A histidine, clustered with two others, lies in the middle of the binding site on the target, a DinB-like domain-containing protein. Every structure and outcome described here is predicted by computer, and none has been measured.

Target sequence: MNAKDVINHTFGHSDRVLKYYINDLEDAELQLVPLDGMNCIAWQLGHLISSERGMVEGIKPGSCPPLPAGFDENHGKNKGQTDNSANYLSKNEYIALIDAQREATKAVLESLSESDLDAPAPERMQRLCPTVGSVMLLVGNHALMHVGQFVAVRRKLNKPVVI

Starting minibinder, 83 residues: SEEEIQEYKKSLLESAEEVIEDAKEILEKDDLSEEDEESIENAIKNLSKASEILKNSNELEAIDIVFALKGQLMDALLFYFMQ

Predicted structure:
């Protein structure tokens, strides 16, 4: 198993886990703020899309599909902790954007050699991710940080909690 | 088991404190926008309040809240590093 295989495996795993945690949720449930100061799931999904796009565009400019107008602003800092329902999408629209972005992400990874993964990351990312490969690995793992946060919402809805 | 819950609670509180300390170090830097600084300060405040509640509670909801707010602070720090 080489580095590209490991990164691809993280993409598949994180995608499956993310969708498992939201499959039984309705659009209105994505907007539940379980406690003041906590981000709703809809915001977190949009944030995941925006952040993946930003990281992948940093590696290969022009590689990612466009987002809806105002998307980054609507999923920006402190937007997920209040009633912002007019600016959020349906679950299926978020899934479509997640899938489109991940398709572009996979295409970028496919275009990279194993030695390309050892290249320095874009300078702005190097504090956390010194290499291109480490950026791509973070892209794969970032969703799992947010799935862990979904537990608070799911518990309030009396939905099953996995791990 | 009750023992496993208490072990997890202790570990979670220790981890939350570590992330808070990392966030405070970042706040000492001169390269933050006023909006970024406020966002991180609010995330620290919320996590600190939730951690104090968890110290005095055995409720699963209090555990879930600290876990979620720790994740929010970690994500805020991640974007500081990735900007």
């Amino acid at each position: 198993m080489n580095a590209k295989d490991v990164i691809n495996h993280t993409f598949g795993h994180s995608d499956r886990v993310l969708k498992y945690y939201i499959n039984d949720l309705e659009d209105a449930e994505l907007q539940l703020v379980p406690l003041d100061g906590m981000n709703c799931i809809a915001w977190q999904l949009g944030h995941l899309i925006s952040s993946e796009r930003g990281m992948v565009e940093g590696i290969k400019p022009g590689s990612c599909p466009p987002l809806p107008a105002g998307f980054d602003e609507n999923h920006g800092k402190n937007k997920g902790q209040t009633d912002n329902s007019a600016n959020y999408l349906s679950k299926n629209e978020y899934i479509a954007l997640i899938d489109a972005q991940r398709e572009a992400t996979k295409a970028v990874l496919e275009s990279l050699s194993e030695s390309d993964l050892d290249a320095p990351a874009p300078e702005r990312m190097q504090r956390l991710c010194p290499t291109v490969g480490s950026v791509m690995l973070l892209v794969g793992n970032h969703a799992l940080m947010h799935v862990g946060q979904f537990v608070a919402v799911r518990r309030k809805l009396n939905k099953p909690v996995v791990i | 088991s009750e023992e496993e819950i208490q072990e997890y609670k202790k570990s979670l509180l220790e981890s939350a404190e570590e992330v808070i300390e990392d966030a405070k170090e970042i706040l000492e830097k001169d390269d933050l926008s006023e909006e970024d600084e406020e966002s991180i300060e609010n995330a620290i405040k919320n996590l600190s309040k939730a951690s104090e509640i968890l110290k005095n509670s055995n409720e699963l909801e209090a555990i879930d809240i600290v876990f979620a707010l720790k994740g929010q602070l970690m994500d805020a720090l991640l974007f500081y590093f990735m900007q």

The binder meets the target mainly through its helix 3, where Asp75 faces the target's His47, His142 and His146. The start of this helix lies by target Arg155, and its end reaches a patch of methionines and leucines. Each round makes one or more swaps in the binder and is judged against the best design so far.

## Round 1: Met82

What does M82W do at the end of helix 3?

Predicted binding stays about level. Met82 nestles among target Met55, Met125, Leu128, Cys129 and Leu138, with a backbone hydrogen bond to Arg124. Tryptophan rests against Arg124 but gives up that bond, along with Leu128 and Cys129. The extra bulk brings no apparent benefit, and methionine stays.

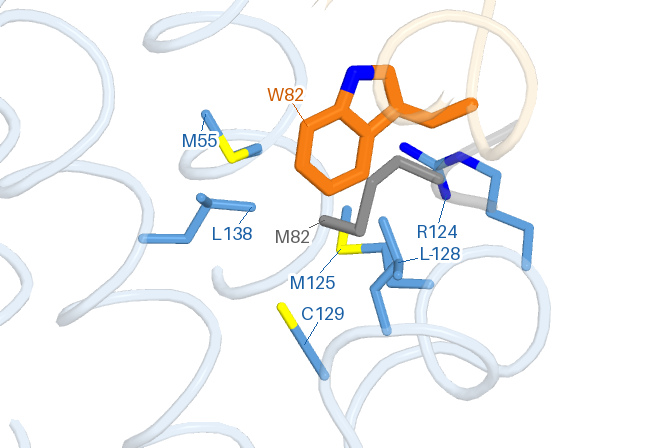
M82W, with the old side chain in gray, the new one in orange, and target Met55, Arg124, Met125, Leu128, Cys129 and Leu138 in blue. Here and below, any dashes link polar atoms that lie close in one sampled model; the discussion ignores those that don't recur across predictions.

## Round 2: Gly71

How does G71Q fare in the middle of helix 3?

It makes no real difference in silico and is dropped. Gly71 only grazes target Met145 and Gln149, whereas glutamine leans on Gln149. Next door, binder Gln72 gains a hydrogen bond to target Asn39 but loses packing there and at Met38, so gains and losses may cancel.

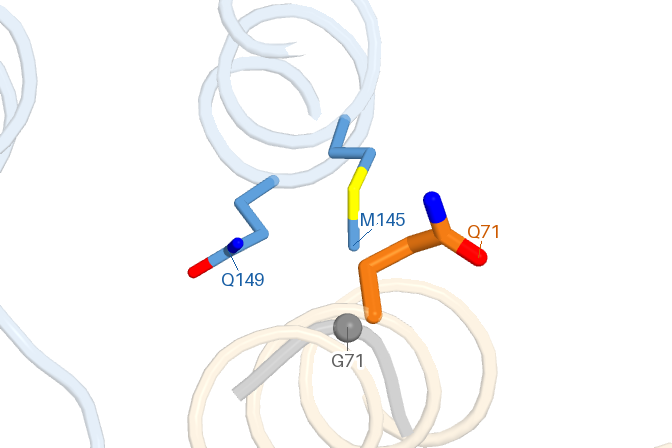
G71Q beside target Met145 and Gln149.

## Round 3: Ala68 and Gln72

What happens when A68D+Q72R adds charges to helix 3?

The pair is predicted to diminish binding and is discarded. Ala68 sits against target Gln149, while Asp68 makes a backbone hydrogen bond with it and touches Met38. Gln72 hydrogen-bonds to the target backbone at Gly37 and Asn39, but arginine keeps only the Gly37 bond. That loss or the cost of burying charge could be responsible, and neither swap can be singled out.

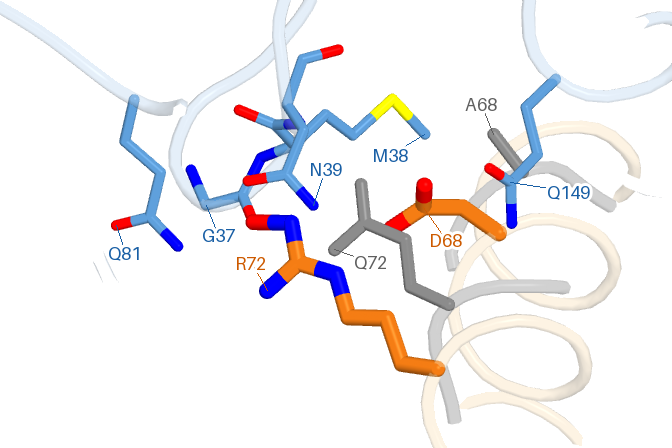
A68D+Q72R with target Gly37, Met38, Asn39, Gln81 and Gln149.

## Round 4: Glu61

Does shortening an acid with E61D matter?

Hardly at all in the prediction, so Glu61 remains. Early in helix 3, the glutamate forms a salt bridge with target Lys156, whereas aspartate merely brushes Arg155. This suggests that the bridge contributes little, as is common for ion pairs near water.

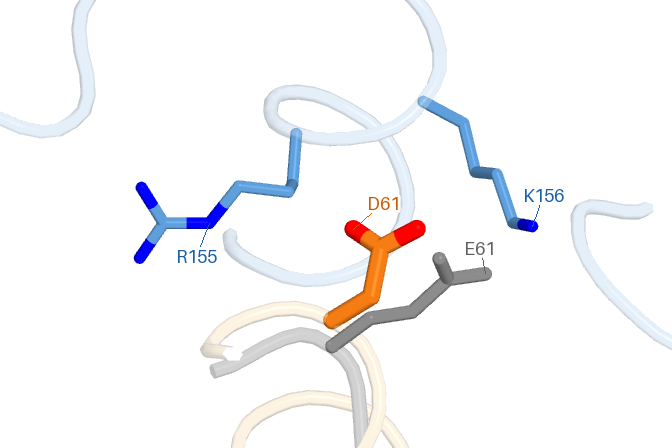
E61D near target Arg155 and Lys156.

## Round 5: Phe67 and Phe81

What follows when F67G+F81L takes two rings off helix 3?

The variant roughly ties in silico and is not kept. Phe67 lies over target Gly148, a contact that glycine cannot replace. Leu81 covers target Arg127 and Leu128 as Phe81 does, and binder Tyr80 gains a backbone hydrogen bond with Arg127. Neither ring appears essential, although the swaps could offset each other.

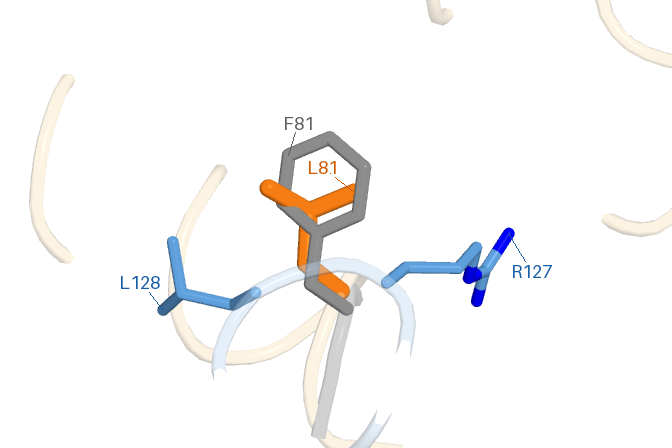
F81L against target Arg127 and Leu128.

## Round 6: Gly71 and Asp75

Where does G71F+D75N leave the design?

It comes out far behind in the prediction and is rejected. Before the swaps, Gly71 scarcely reaches the target, while Asp75 hydrogen-bonds to target His47, His142 and His146. Afterward, the binder cannot be placed reliably. Asparagine removes the charge and replaces an acceptor oxygen with a donor group, which may upset those bonds, but the large new ring could also contribute.

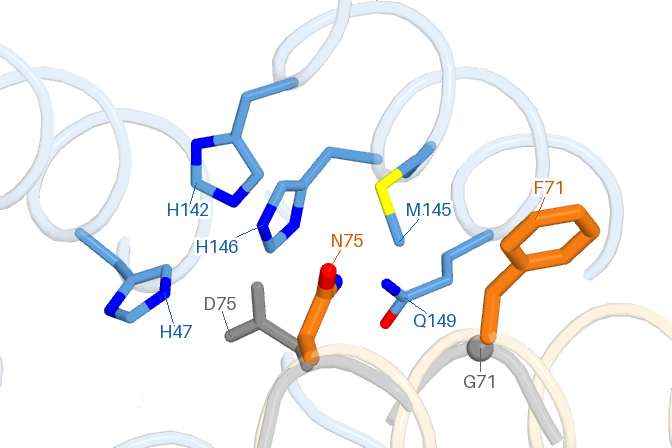
G71F+D75N with target His47, His142, Met145, His146 and Gln149.

## Round 7: Gln72

How does the smaller polar side chain of Q72S compare?

It underperforms in silico, and Gln72 is retained. Glutamine stretches from helix 3 to the backbone of target Gly37 and Asn39 and lies against Met38. Serine is probably too short to span that gap, though the variant's placement is too uncertain to show its contacts.

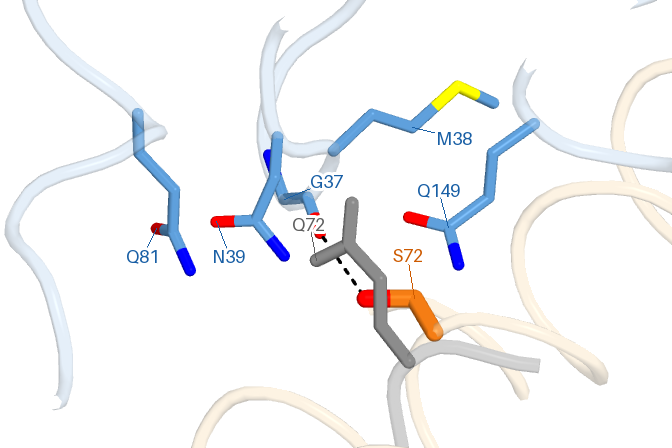
Q72S near target Gly37, Met38, Asn39, Gln81 and Gln149.

## Round 8: Asp75

What is the effect of D75S alone?

This swap is predicted to diminish binding sharply, so Asp75 stays. Aspartate bonds to the target's histidine cluster, and with serine no dependable binding arrangement emerges. Because nothing else changes, the loss traces to position 75. A short, neutral hydroxyl presumably cannot stand in for a carboxylate that accepts several hydrogen bonds at once.

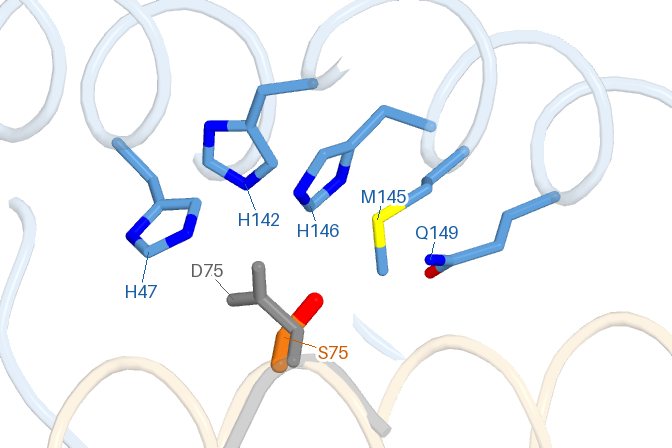
D75S laid onto the earlier design's pose, with target His47, His142, Met145, His146 and Gln149.

## Round 9: Asp31 and Leu69

What comes of adding aromatic rings with D31W+L69Y?

Predicted binding is little changed, and neither swap is adopted. In a binder loop, Asp31 forms a salt bridge with target Arg127, while tryptophan finds no lasting partner. On helix 3, Tyr69 keeps leucine's contact with target Met38, adds Leu35 and hydrogen-bonds to the backbone of target Asp36. Contacts lost at the start of helix 3 may help offset these gains.

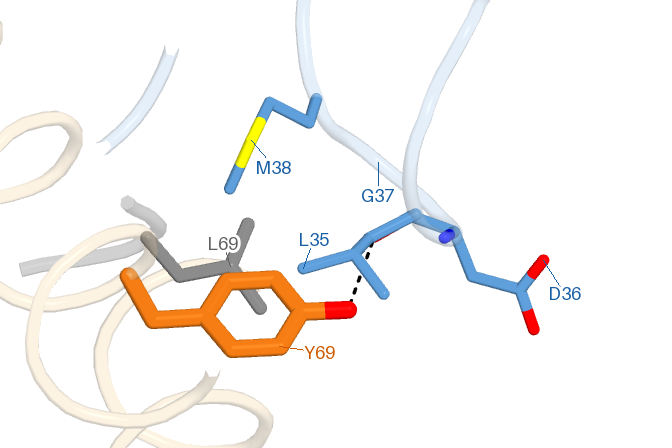
L69Y alongside target Leu35, Asp36, Gly37 and Met38.

## Round 10: Gly71 and Phe81

How do the two leucines of G71L+F81L perform?

Together they are predicted to boost binding, making this the best design so far. Leu71 settles against target Gly148 and Gln149, where glycine offers almost nothing. Leu81 keeps the ring's contact with target Arg127 but loses Leu128. Filling the space at 71 is the likelier explanation, since F81L also appears in the neutral pair of round 5, but neither swap is tested alone.

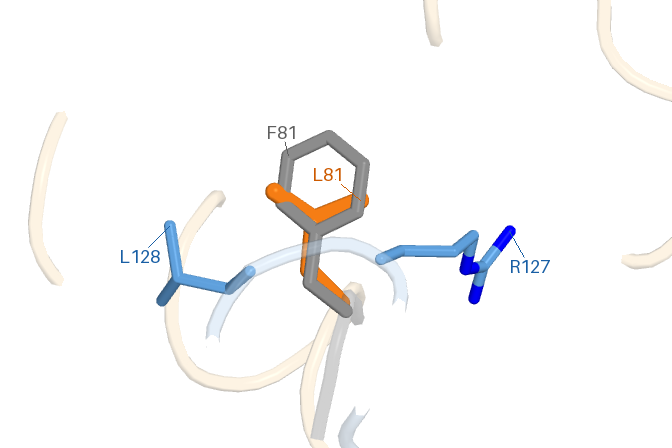
F81L next to target Arg127 and Leu128.

## Round 11: Leu71

What if position 71 grows further, with L71F?

The design comes out behind in the prediction, and leucine stays. Phenylalanine still meets target Gln149 but trades Gly148 for Met145. Farther along, binder Tyr80 and Met82 lose packing with target Arg127 and Cys129, respectively. The rigid ring may seat the helix less comfortably.

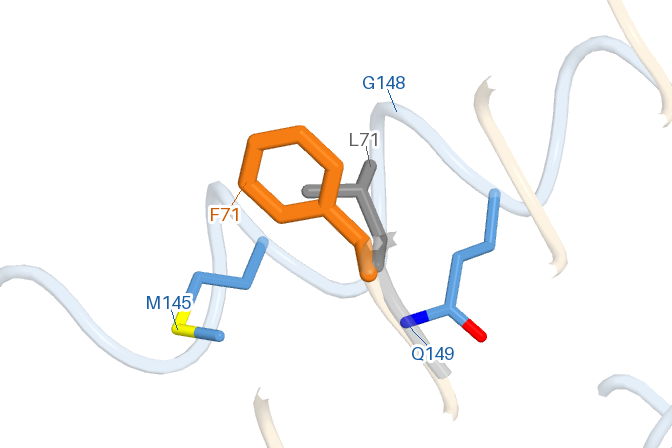
L71F facing target Met145, Gly148 and Gln149.

## Round 12: Phe79

What does F79D, a ring exchanged for an acid, do on helix 3?

It outperforms the best design so far in silico and is carried forward. Phe79 rests on target His47, whereas aspartate only skims His47 and Lys77. The nearby lysine may favor a negative charge, but the contacts do not explain the gain.

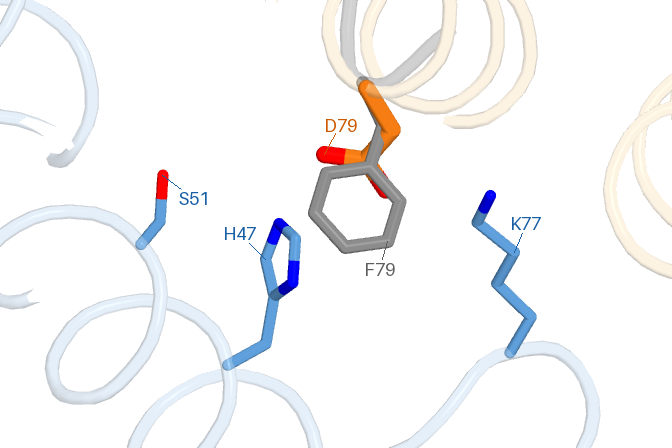
F79D near target His47, Ser51 and Lys77.

## Round 13: Ala50

Over on helix 2, how does A50Q fare?

The prediction puts it ahead, and the swap is kept. Alanine makes no persistent contact, while the longer glutamine reaches target Leu35. Its methylene groups can lie against a leucine while the amide stays in water, which plausibly widens the interface.

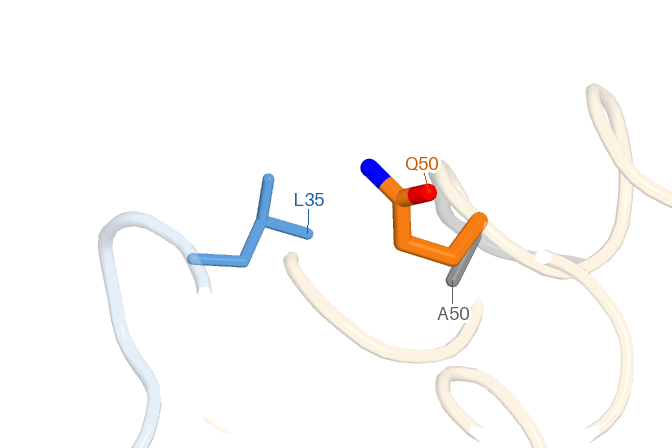
A50Q with target Leu35.

## Round 14: Asn56

Does N56G, also on helix 2, change anything?

The computed outcome is about the same, and Asn56 remains. Neither asparagine nor glycine holds a contact with the target, which probably explains the indifference.

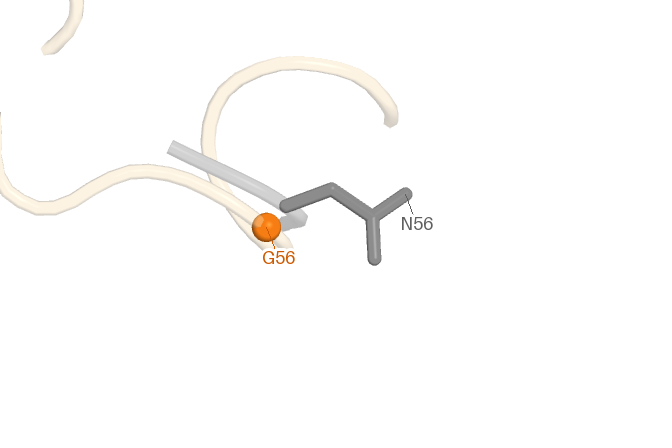
N56G, with no target residue close enough to be drawn.

## Round 15: Asp79

What happens when D79Y puts a ring back at position 79?

The two designs finish about even in silico, so Asp79 stays. Tyrosine presses on target His47 and Lys77, which aspartate hardly reaches, and binder Gln83 gains a hydrogen bond to Lys77. Meanwhile, binder Glu61 and Leu81 lose contacts. Since tyrosine matches aspartate, negative charge seems unnecessary here. A polar group, which phenylalanine lacks, may be what counts.

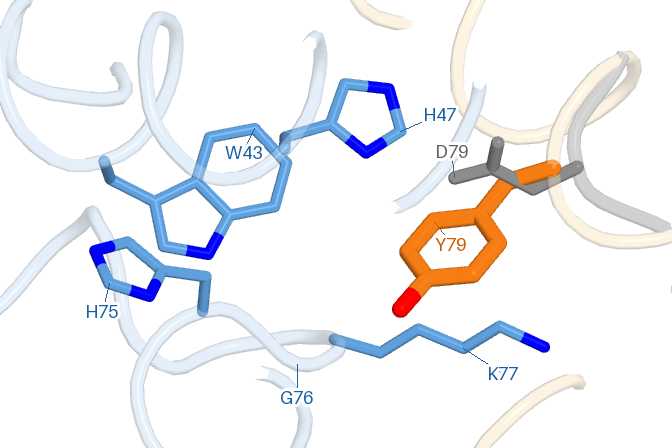
D79Y among target Trp43, His47, His75, Gly76 and Lys77.

## Round 16: Leu71

How does a shorter hydrophobic side chain do, with L71V?

Valine is predicted to diminish binding and is set aside. Like phenylalanine, it touches target Met145 and Gln149 but misses Gly148. Of the residues modelled at this contact, only leucine covers Gly148, suggesting that shape matters beyond greasiness. Valine's branching near the backbone also tends to suit helices poorly.

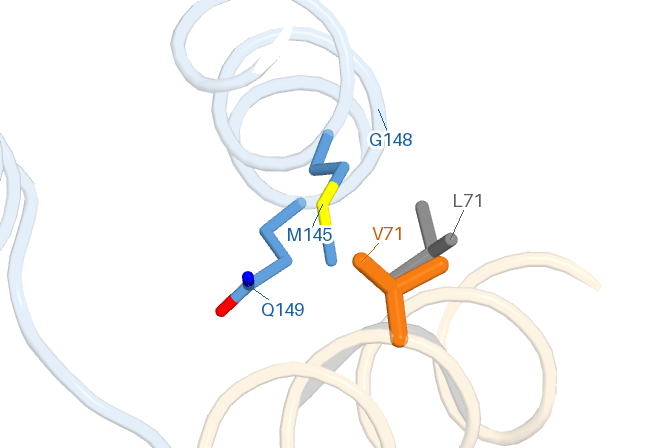
L71V opposite target Met145, Gly148 and Gln149.

## Round 17: Ser1 and Ser39

What results from replacing two serines with S1G+S39V?

The pair comes out ahead in the prediction, and both swaps are kept. Position 1 has no stable target contact as serine or glycine. On helix 2, Ser39 lightly brushes target Lys77 and Asn78, while valine fits against Lys77, perhaps along its hydrocarbon stem. That contact is the more plausible source of the gain, although the swaps are not separated.

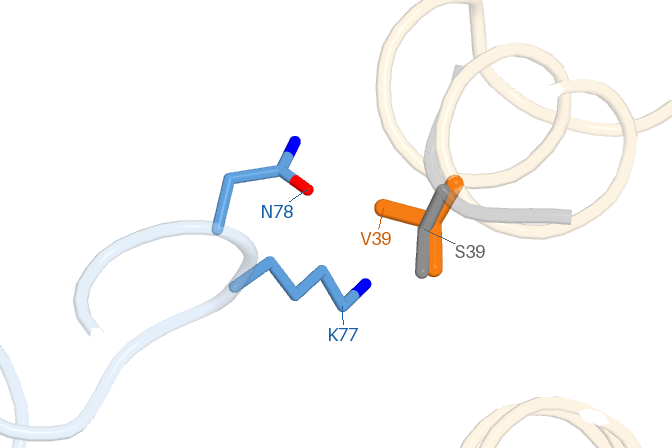
S39V beside target Lys77 and Asn78.

## What this target wants

The overall best design comes from round 17. It carries S1G+S39V+A50Q+G71L+F79D+F81L and far outperforms the starting design in silico, with a confidently predicted interface.

Final sequence: GEEEIQEYKKSLLESAEEVIEDAKEILEKDDLSEEDEEVIENAIKNLSKQSEILKNSNELEAIDIVFALKLQLMDALLDYLMQ

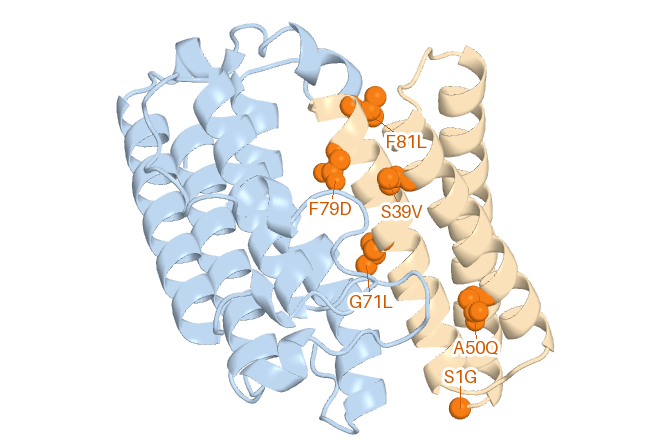
The final complex, with the target in pale blue, the binder in pale orange and the side chains that differ from the start as orange spheres.

Above all, the predictions favor an aspartate at binder position 75, hydrogen-bonded to target His47, His142 and His146. Nearby, they favor Gln72, long enough to reach the target backbone at Gly37, and Leu71, shaped to cover target Gly148 and Gln149. At the end of helix 3, hydrophobic Leu78, Leu81 and Met82 occupy the patch around target Leu128, and aromatic rings at 81 or 82 show no evident advantage.

Around this core, the favored design brings helix 2 into play, with Gln50 on target Leu35 and Val39 on target Lys77. Position 79 appears to prefer a side chain with a polar group, either aspartate or tyrosine. The salt bridges from binder positions 31 and 61 seem dispensable.

The predictions argue most strongly against giving up the carboxylate at 75. They also disfavor shortening Gln72 to serine, introducing the charged pair A68D+Q72R, and replacing Leu71 with either the bulkier phenylalanine or the shorter valine.